# Reading a nanobody interface on a DUF3768 protein, edit by edit

The surface this nanobody covers is a patch of beta strands rich in aromatic side chains, bordered by a largely acidic loop and by the last few residues of the chain. It belongs to the target, a DUF3768 domain-containing protein from Alphaproteobacteria. All structures and shifts in binding described here come from computation, not experiment.

Target sequence: MTNDTAQRTEATRRLNEQARSNPGIACRANITIGFQSLSDADRIGALSQIIAFTDFTGENDPHGEQDFGAVYRLASGEWTQQRPQDDKQISETVFWKIDYYDNALEFGSDAPWDASKTTRVMTIMLASEY

Starting nanobody: QLQLQESGPGLVKPSETLSLTCTVSGGSINSDYYAWSWIRQPPGKGLEWIGHIIVIEFTKYNPSLENRVTISVDTSKNQFSLKLSSVTAADTAVYYCARAHLRRLREGDFDYRGQGTLVTVSS

In silico complex, binder last:
Amino acid sequence: MTNDTAQRTEATRRLNEQARSNPGIACRANITIGFQSLSDADRIGALSQIIAFTDFTGENDPHGEQDFGAVYRLASGEWTQQRPQDDKQISETVFWKIDYYDNALEFGSDAPWDASKTTRVMTIMLASEY
Amino acid sequence: QLQLQESGPGLVKPSETLSLTCTVSGGSINSDYYAWSWIRQPPGKGLEWIGHIIVIEFTKYNPSLENRVTISVDTSKNQFSLKLSSVTAADTAVYYCARAHLRRLREGDFDYRGQGTLVTVSS
Repeated sequence: MTNDTAQRTEATRRLNEQARSNPGIACRANITIGFQSLSDADRIGALSQIIAFTDFTGENDPHGEQDFGAVYRLASGEWTQQRPQDDKQISETVFWKIDYYDNALEFGSDAPWDASKTTRVMTIMLASEY
Repeated sequence: QLQLQESGPGLVKPSETLSLTCTVSGGSINSDYYAWSWIRQPPGKGLEWIGHIIVIEFTKYNPSLENRVTISVDTSKNQFSLKLSSVTAADTAVYYCARAHLRRLREGDFDYRGQGTLVTVSS
């Protein structure tokens, strides 16, 4: 197979999409203390944007794995995945990331494209906690 | 291609403030997906992380330096800066600015680093 690396990257991306779209079902969810301290409306708003996240570019996702992103609360209280041009409009920033572990949760996975050998953990956190 | 270049005085007197600027070219500093870092290497010692800034002004500093260090960003000039106050001879080092993708930040994996600038603290 002459393009096995590209196939592995696409398989990794698809597994990450499933994990992000189905937190707690297709991955283990790791919710930080800071995120838990947000109001119910803020947690729901941020989570809705994370589940529907599509704002990947070559610069922000240079390896094509789609395993990290930011969502923003605007001054209005509305959540968005698209960074506003004016930083003053941002009242909170939440990061999400997916880490690949072996199934024993001891080391990083050597095969993130293979769901049978990999346990995904998605962490949702305030940017200030990062 | 992205390039980082440190600038600032190479000689600083004890008790004064060390001030360095990193100019970013070939790309924009204005991204929440990257941390912009300062690291240093004292003579004969390993690399020491000083701190970083994410563009929306979230900073983290090495606890041993945090009461003396300020890192700031100027997006209009595509630059970020280091100020380290009350310097002593122990602060003599080669200082580097660097970028890391936040997904890899805790691994200490910088994808771009400046060539470094020697700062000597001496009377």

Numbering is sequential along each chain, with no antibody scheme. The binder's three recognition loops are CDR1, CDR2 and CDR3. Each variant is built from and compared with the parent sequence, meaning the best design so far.

## Variant 1: I56V

Binder residue I56, in CDR2, rests against target T93, and the edit shortens it to valine. This variant outperforms the starting design in silico and becomes the parent sequence.

V56 only grazes target R83 and D87. Valine keeps isoleucine's branched shape with one carbon fewer and may fit more easily, though the contacts offer no clear explanation.

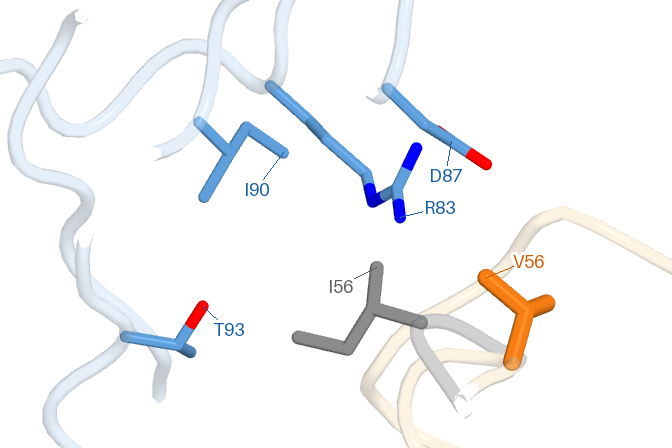
I56V, with the old side chain in gray, the new one in orange, and target R83, D87, I90 and T93 in blue. Throughout, dashed lines are the polar contacts of just the one model drawn; only those that persist from model to model count as bonds in the text.

## Variant 2: F58T and R103S

In CDR2, F58 lies against target A127 and S128. In CDR3, R103 touches target F68, forms salt bridges with D67 and D99, and hydrogen-bonds to the I98 backbone, but also sits against the target's positive K97. The double edit is superior by the score, and both changes carry forward.

T58 keeps contact with target S128, while S103 only brushes its surroundings. Binder R104 gains a salt bridge to target D67, and binder K60 settles against target Y130. Relief of charge repulsion may contribute, but neither edit can be credited alone.

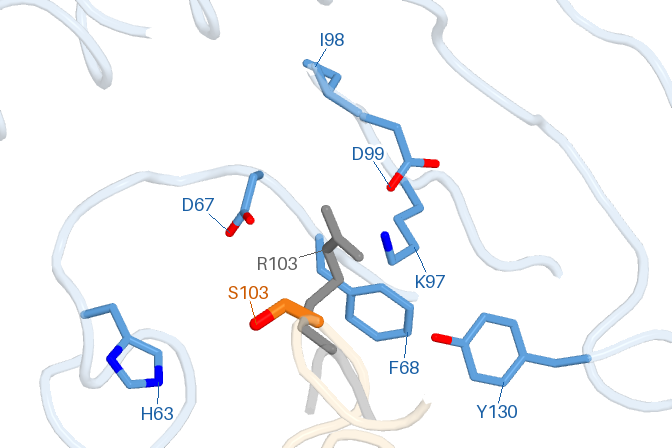
R103S among target H63, D67, F68, K97, I98 and D99.

## Variant 3: S103V

The binder's S103, in light contact with target H63, D67, F68 and K97, becomes valine. In silico, the variant underperforms by a wide margin and is dropped.

V103 leans on target F68, but binder H101 loses that ring and shifts its hydrogen bond from the backbone of target N60 to that of E59. Binder Y34 loses its own bond to E59. A branched, nonpolar side chain here seems to disturb how its neighbors sit.

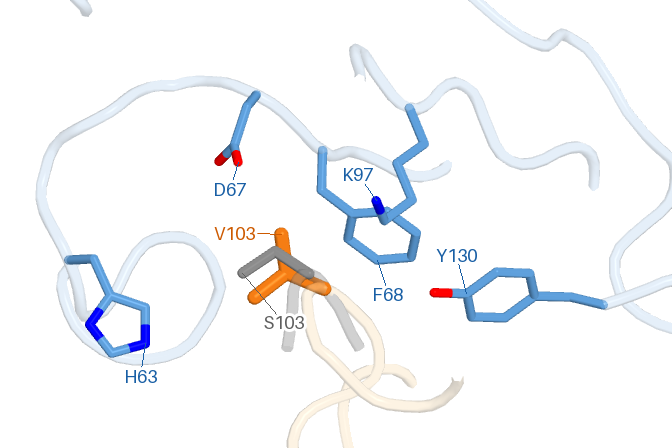
S103V beside target H63, D67, F68 and K97.

## Variant 4: L102V and R104G

Binder L102 nestles among target F68, F95 and Y130, with a backbone hydrogen bond to Y130. Binder R104 lies against target H63 and forms salt bridges with E65 and D67. Shrinking both gives a design far inferior by the score, so the parent sequence stands.

The model finds no reliable placement for this binder, leaving no new contacts to read. Losing the arginine's charge pairs is a plausible cause, although the edits are not separated.

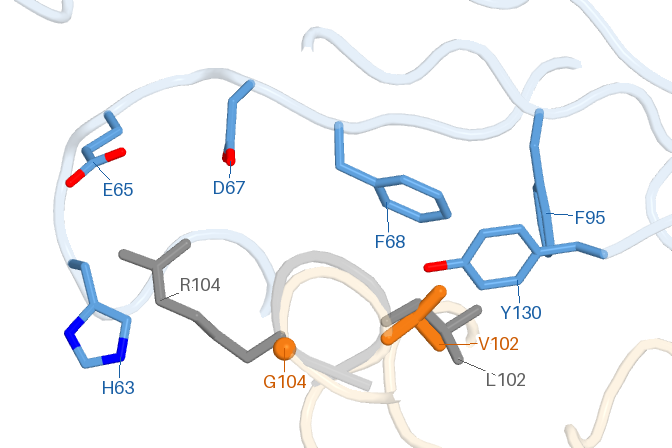
L102V and R104G with target H63, E65, D67, F68, F95 and Y130.

## Variant 5: L105I

L105 in CDR3 touches target Y130 and is swapped for its isomer, isoleucine. The result is about level with the parent sequence in silico, and leucine stays.

I105 meets the same tyrosine, suggesting that this contact is indifferent to where the side chain branches.

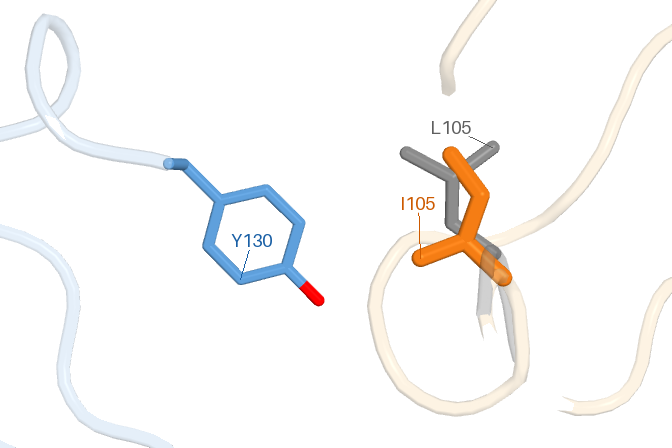
L105I next to target Y130.

## Variant 6: I54S

From CDR2, I54 also presses against target Y130. With serine in its place, the design underperforms in silico and is set aside.

S54 has no lasting contact with the target. Binder R106 now reaches target Y130, but CDR1 loosens: D32 loses target Y72, and Y33 loses target G69. The isoleucine's hydrophobic bulk probably helps seat the binder as a whole.

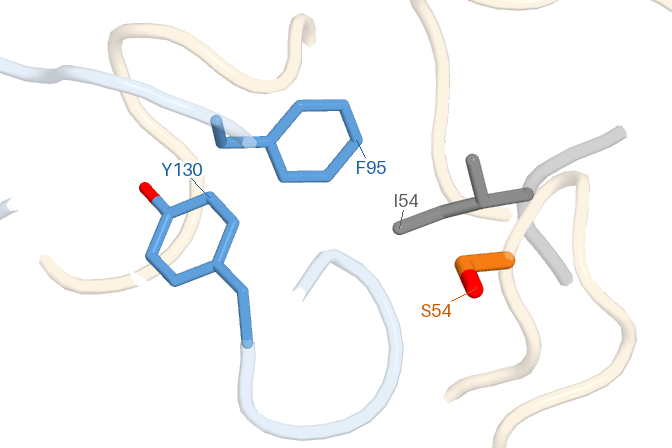
I54S near target F95 and Y130.

## Variant 7: V55Q and T58F

Binder V55 skims target R83, and binder T58 touches target S128. One becomes glutamine and the other returns to phenylalanine. By the score this is roughly a tie, and neither edit is kept.

Q55 lies against target T93 and F95, while F58 covers target A127 and S128. The added contact brings no predicted gain, either because both edits are neutral or because they offset each other.

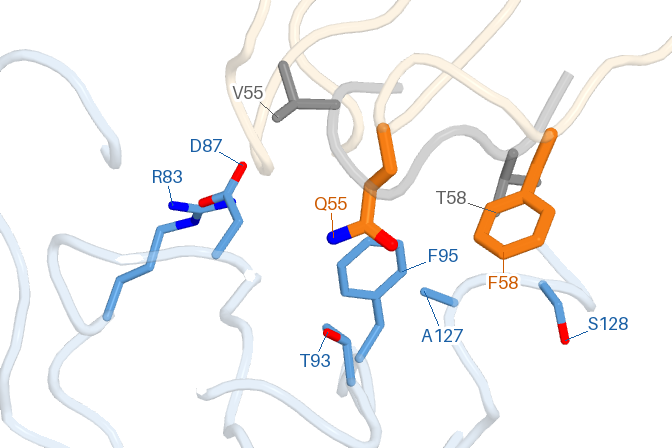
V55Q and T58F with target R83, T93, F95, A127 and S128.

## Variant 8: R104F and R106N

Two CDR3 arginines are replaced: R104, which engages target H63, E65 and D67, and R106, which has no regular partner on the target. The variant heavily underperforms the parent sequence in silico and is discarded.

F104 rests on target P62 and H63 but cannot form salt bridges. N106 stays unengaged, and binder L105 loses target Y130. An aromatic ring is probably a poor substitute for positive charge beside this acidic loop, though R106N may share the blame.

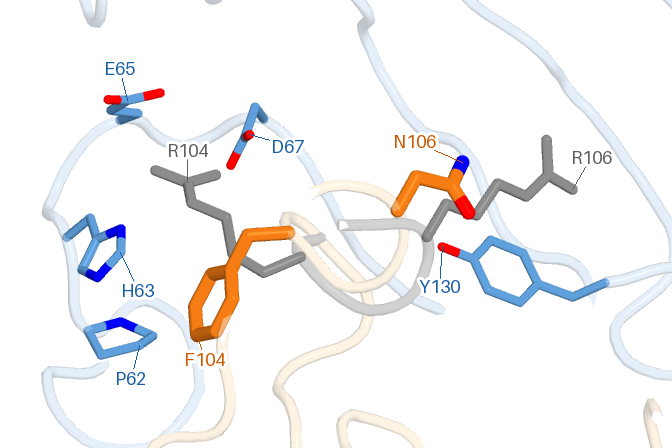
R104F and R106N with target P62, H63, E65, D67 and Y130.

## Variant 9: T58L

The binder's T58, in contact with target S128, changes to leucine. The score rates this design inferior, so threonine remains.

L58 reaches both A127 and S128 on the target, as phenylalanine does. A small polar side chain may suit this spot near the target's chain end better than leucine, but the contacts alone do not explain the drop.

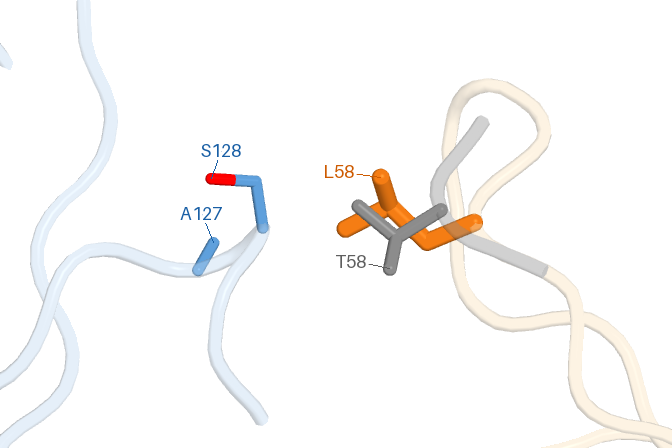
T58L beside target A127 and S128.

## Variant 10: R104G and D109Y

Glycine replaces binder R104, the partner of target H63, E65 and D67, while tyrosine replaces binder D109, which makes no consistent target contact. This pair is far inferior by the score and goes no further.

Neither new residue engages the target, and binder H101 slips off target F68. Three variants lacking R104 have now fallen sharply. Each carries a second edit, but together they point to the arginine's salt bridges as important.

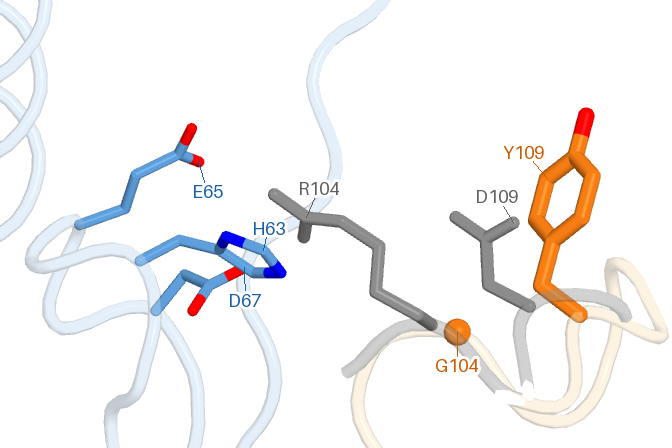
R104G and D109Y with target H63, E65 and D67.

## Variant 11: Y34R and V55Y

Y34 in CDR1 hydrogen-bonds to the backbone of target E59, and V55 in CDR2 just reaches target R83. Editing both leaves performance in silico about the same, and the parent sequence is retained.

R34 preserves the backbone bond. Y55 hydrogen-bonds to target Y72 and lies against R83, while binder D32 gives up those same contacts. The tyrosine appears to take over an existing role without adding to it.

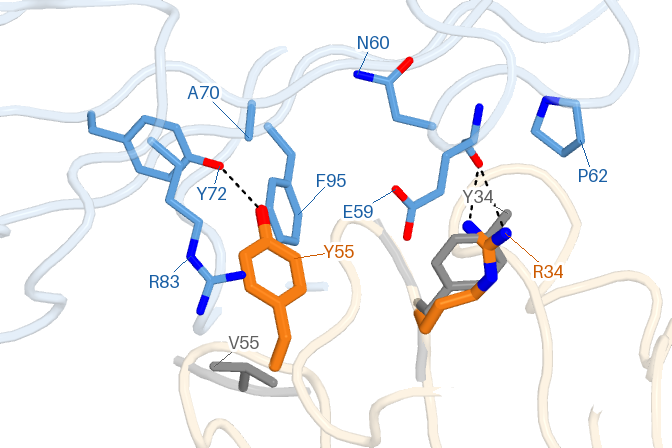
Y34R and V55Y with target E59, N60, Y72 and R83.

## Variant 12: S103K

Binder S103, loosely adjacent to target H63, D67, F68 and K97, becomes lysine. The variant is comparable to the parent sequence by the score and is not adopted.

K103 forms salt bridges with target D67 and D99 and bonds to the I98 backbone, much as the original arginine does. Meanwhile, binder R104 loses its bridges to target E65 and D67. Neighboring positive residues seem to compete for one acidic patch.

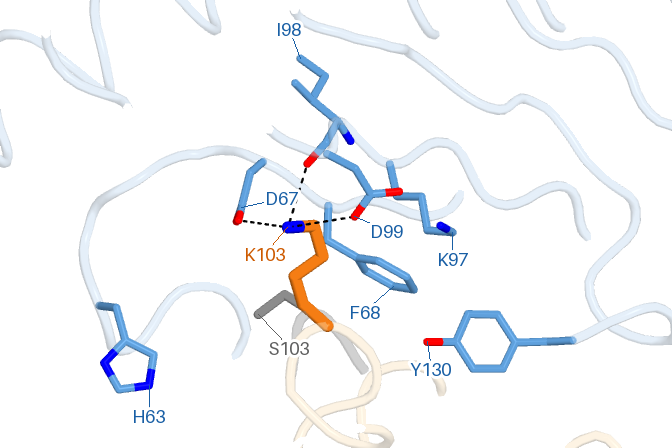
S103K among target D67, F68, K97, I98 and D99.

## Variant 13: D32S and K60F

Binder D32 hydrogen-bonds to target Y72 and forms a salt bridge with R83. Binder K60 touches target Y130 and bonds to its backbone. With serine and phenylalanine in their places, the design underperforms severely in silico and is rejected.

No dependable bound arrangement emerges. Removing polar anchors from two loops at once may be the cause, but their individual shares are unknown.

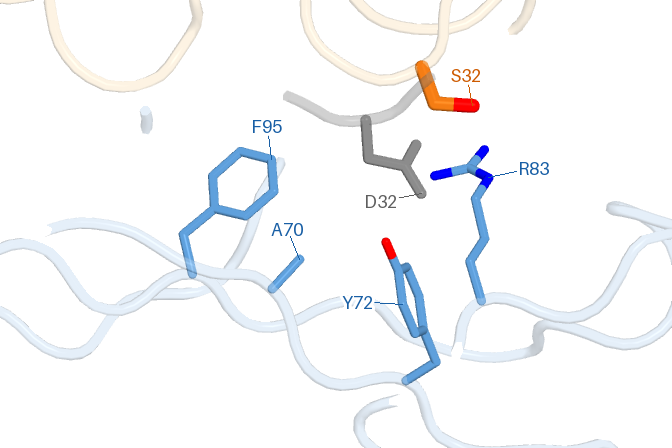
D32S with target A70, Y72, R83 and F95.

## Variant 14: S31N and E57G

Neither S31 in CDR1 nor E57 in CDR2 has a persistent contact with the target. Changed to asparagine and glycine, they give a design far superior by the score, which becomes the parent sequence.

N31 hydrogen-bonds to target E59, and G57 lightly meets target A127 and S128. Binder T58 moves from target S128 to Y130, as binder K60 largely lets go of that residue. The new bond may help, as may shedding a negative charge near an acidic target or giving CDR2 a more flexible backbone. The comparison cannot separate these effects.

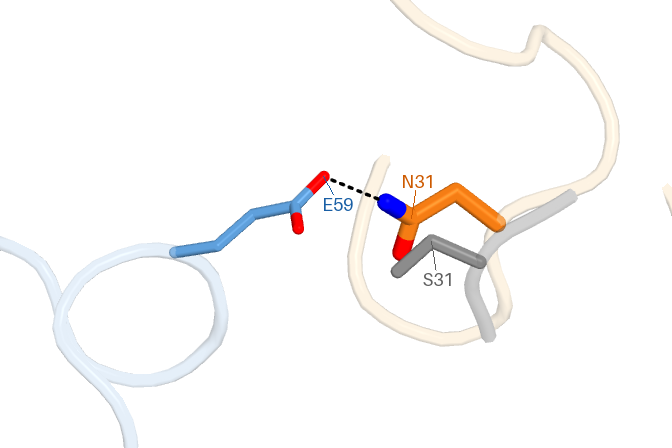
S31N beside target E59.

## Variant 15: N30R

In the current parent sequence, N30 hydrogen-bonds to target D87. An arginine here performs about equally in silico, so asparagine stays.

R30 lies against the same aspartate and forms a salt bridge. The cost of ordering a long side chain and stripping water from the charges may cancel the added attraction.

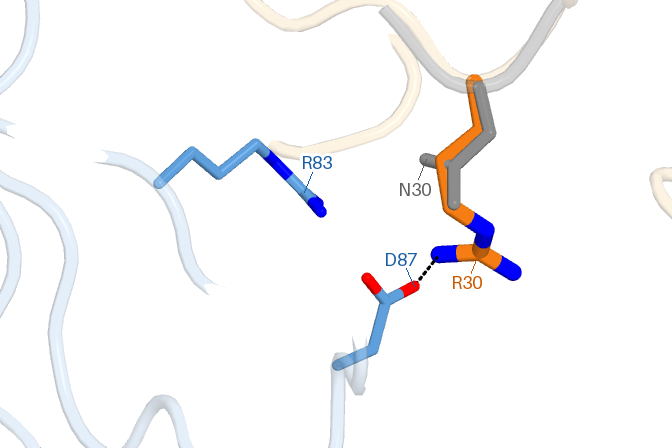
N30R near target R83 and D87.

## Variant 16: V56E and K60V

Binder V56 now rests on target A127, and binder K60 has only glancing contact with target Y130. They become glutamate and valine. The outcome is markedly inferior by the score, and both edits are dropped.

The new residues keep similar contacts, but binder I54 and T58 both lose target Y130, with I54 shifting to target F95. Both edits make CDR2 more negative, which may be unwelcome near target E129 and the chain's terminal carboxylate.

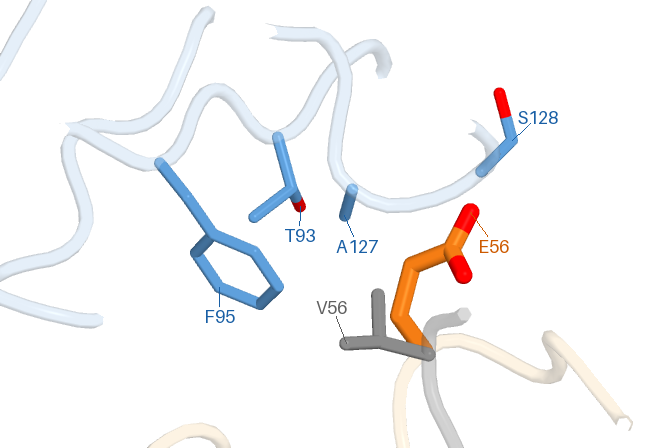
V56E with target T93, F95, A127 and S128.

## Variant 17: L102T and L105V

Binder L102 contacts target F68, F95 and Y130, and binder L105 also touches that tyrosine. They shrink to threonine and valine. In silico the variant roughly matches the parent sequence, which is kept.

T102 loses target F95 but holds F68 and Y130, including the backbone hydrogen bond. V105 only skims Y130, while binder R106 moves against it. Full leucine bulk seems dispensable here, which further suggests that R104G is the main problem in variant 4.

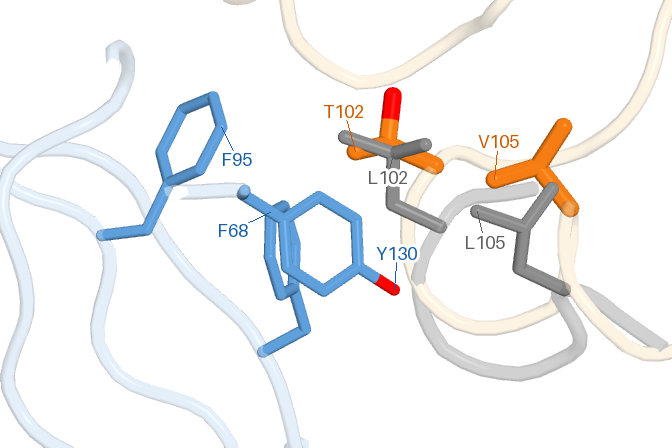
L102T and L105V with target F68, F95 and Y130.

## The resulting design

The best design overall is variant 14, carrying S31N, I56V, E57G, F58T and R103S. It far outperforms the start in silico, and its interface is predicted with confidence.

Final nanobody: QLQLQESGPGLVKPSETLSLTCTVSGGSINNDYYAWSWIRQPPGKGLEWIGHIIVVGTTKYNPSLENRVTISVDTSKNQFSLKLSSVTAADTAVYYCARAHLSRLREGDFDYRGQGTLVTVSS

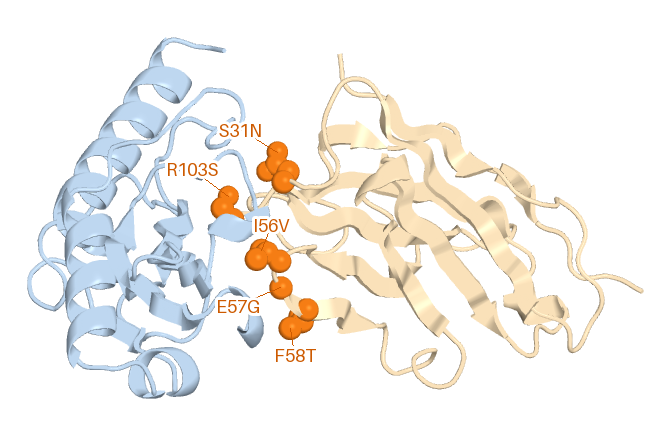
The whole final complex, with the target in pale blue, the binder in pale orange, and side chains that differ from the start as orange spheres.

## What this target wants from a binder

The predictions favor a binder that covers the target's aromatic residues. Binder Y33, H101 and L102 gather on target F68, while binder I54, T58, L102 and L105 surround target Y130. Position 54 appears to need hydrophobic bulk, whereas 102 and 105 tolerate a smaller pair. Threonine is preferred to leucine at 58, and valine to isoleucine at 56.

Around that center, the favored designs keep polar anchors: binder R104 at the acidic loop holding target E65, and binder D32 against target Y72 and R83. They also pair an asparagine at 31, bonded to target E59, with glycine at 57. Evidence for all of these comes from double edits, so each individual role is an inference.

The predictions argue against valine at 103, where serine suffices, against removing R104, and against stripping D32 and K60 together. Making CDR2 more negative also looks unfavorable. Extra salt bridges or larger side chains bring no expected gain in binding when they merely replace an interaction the binder already makes.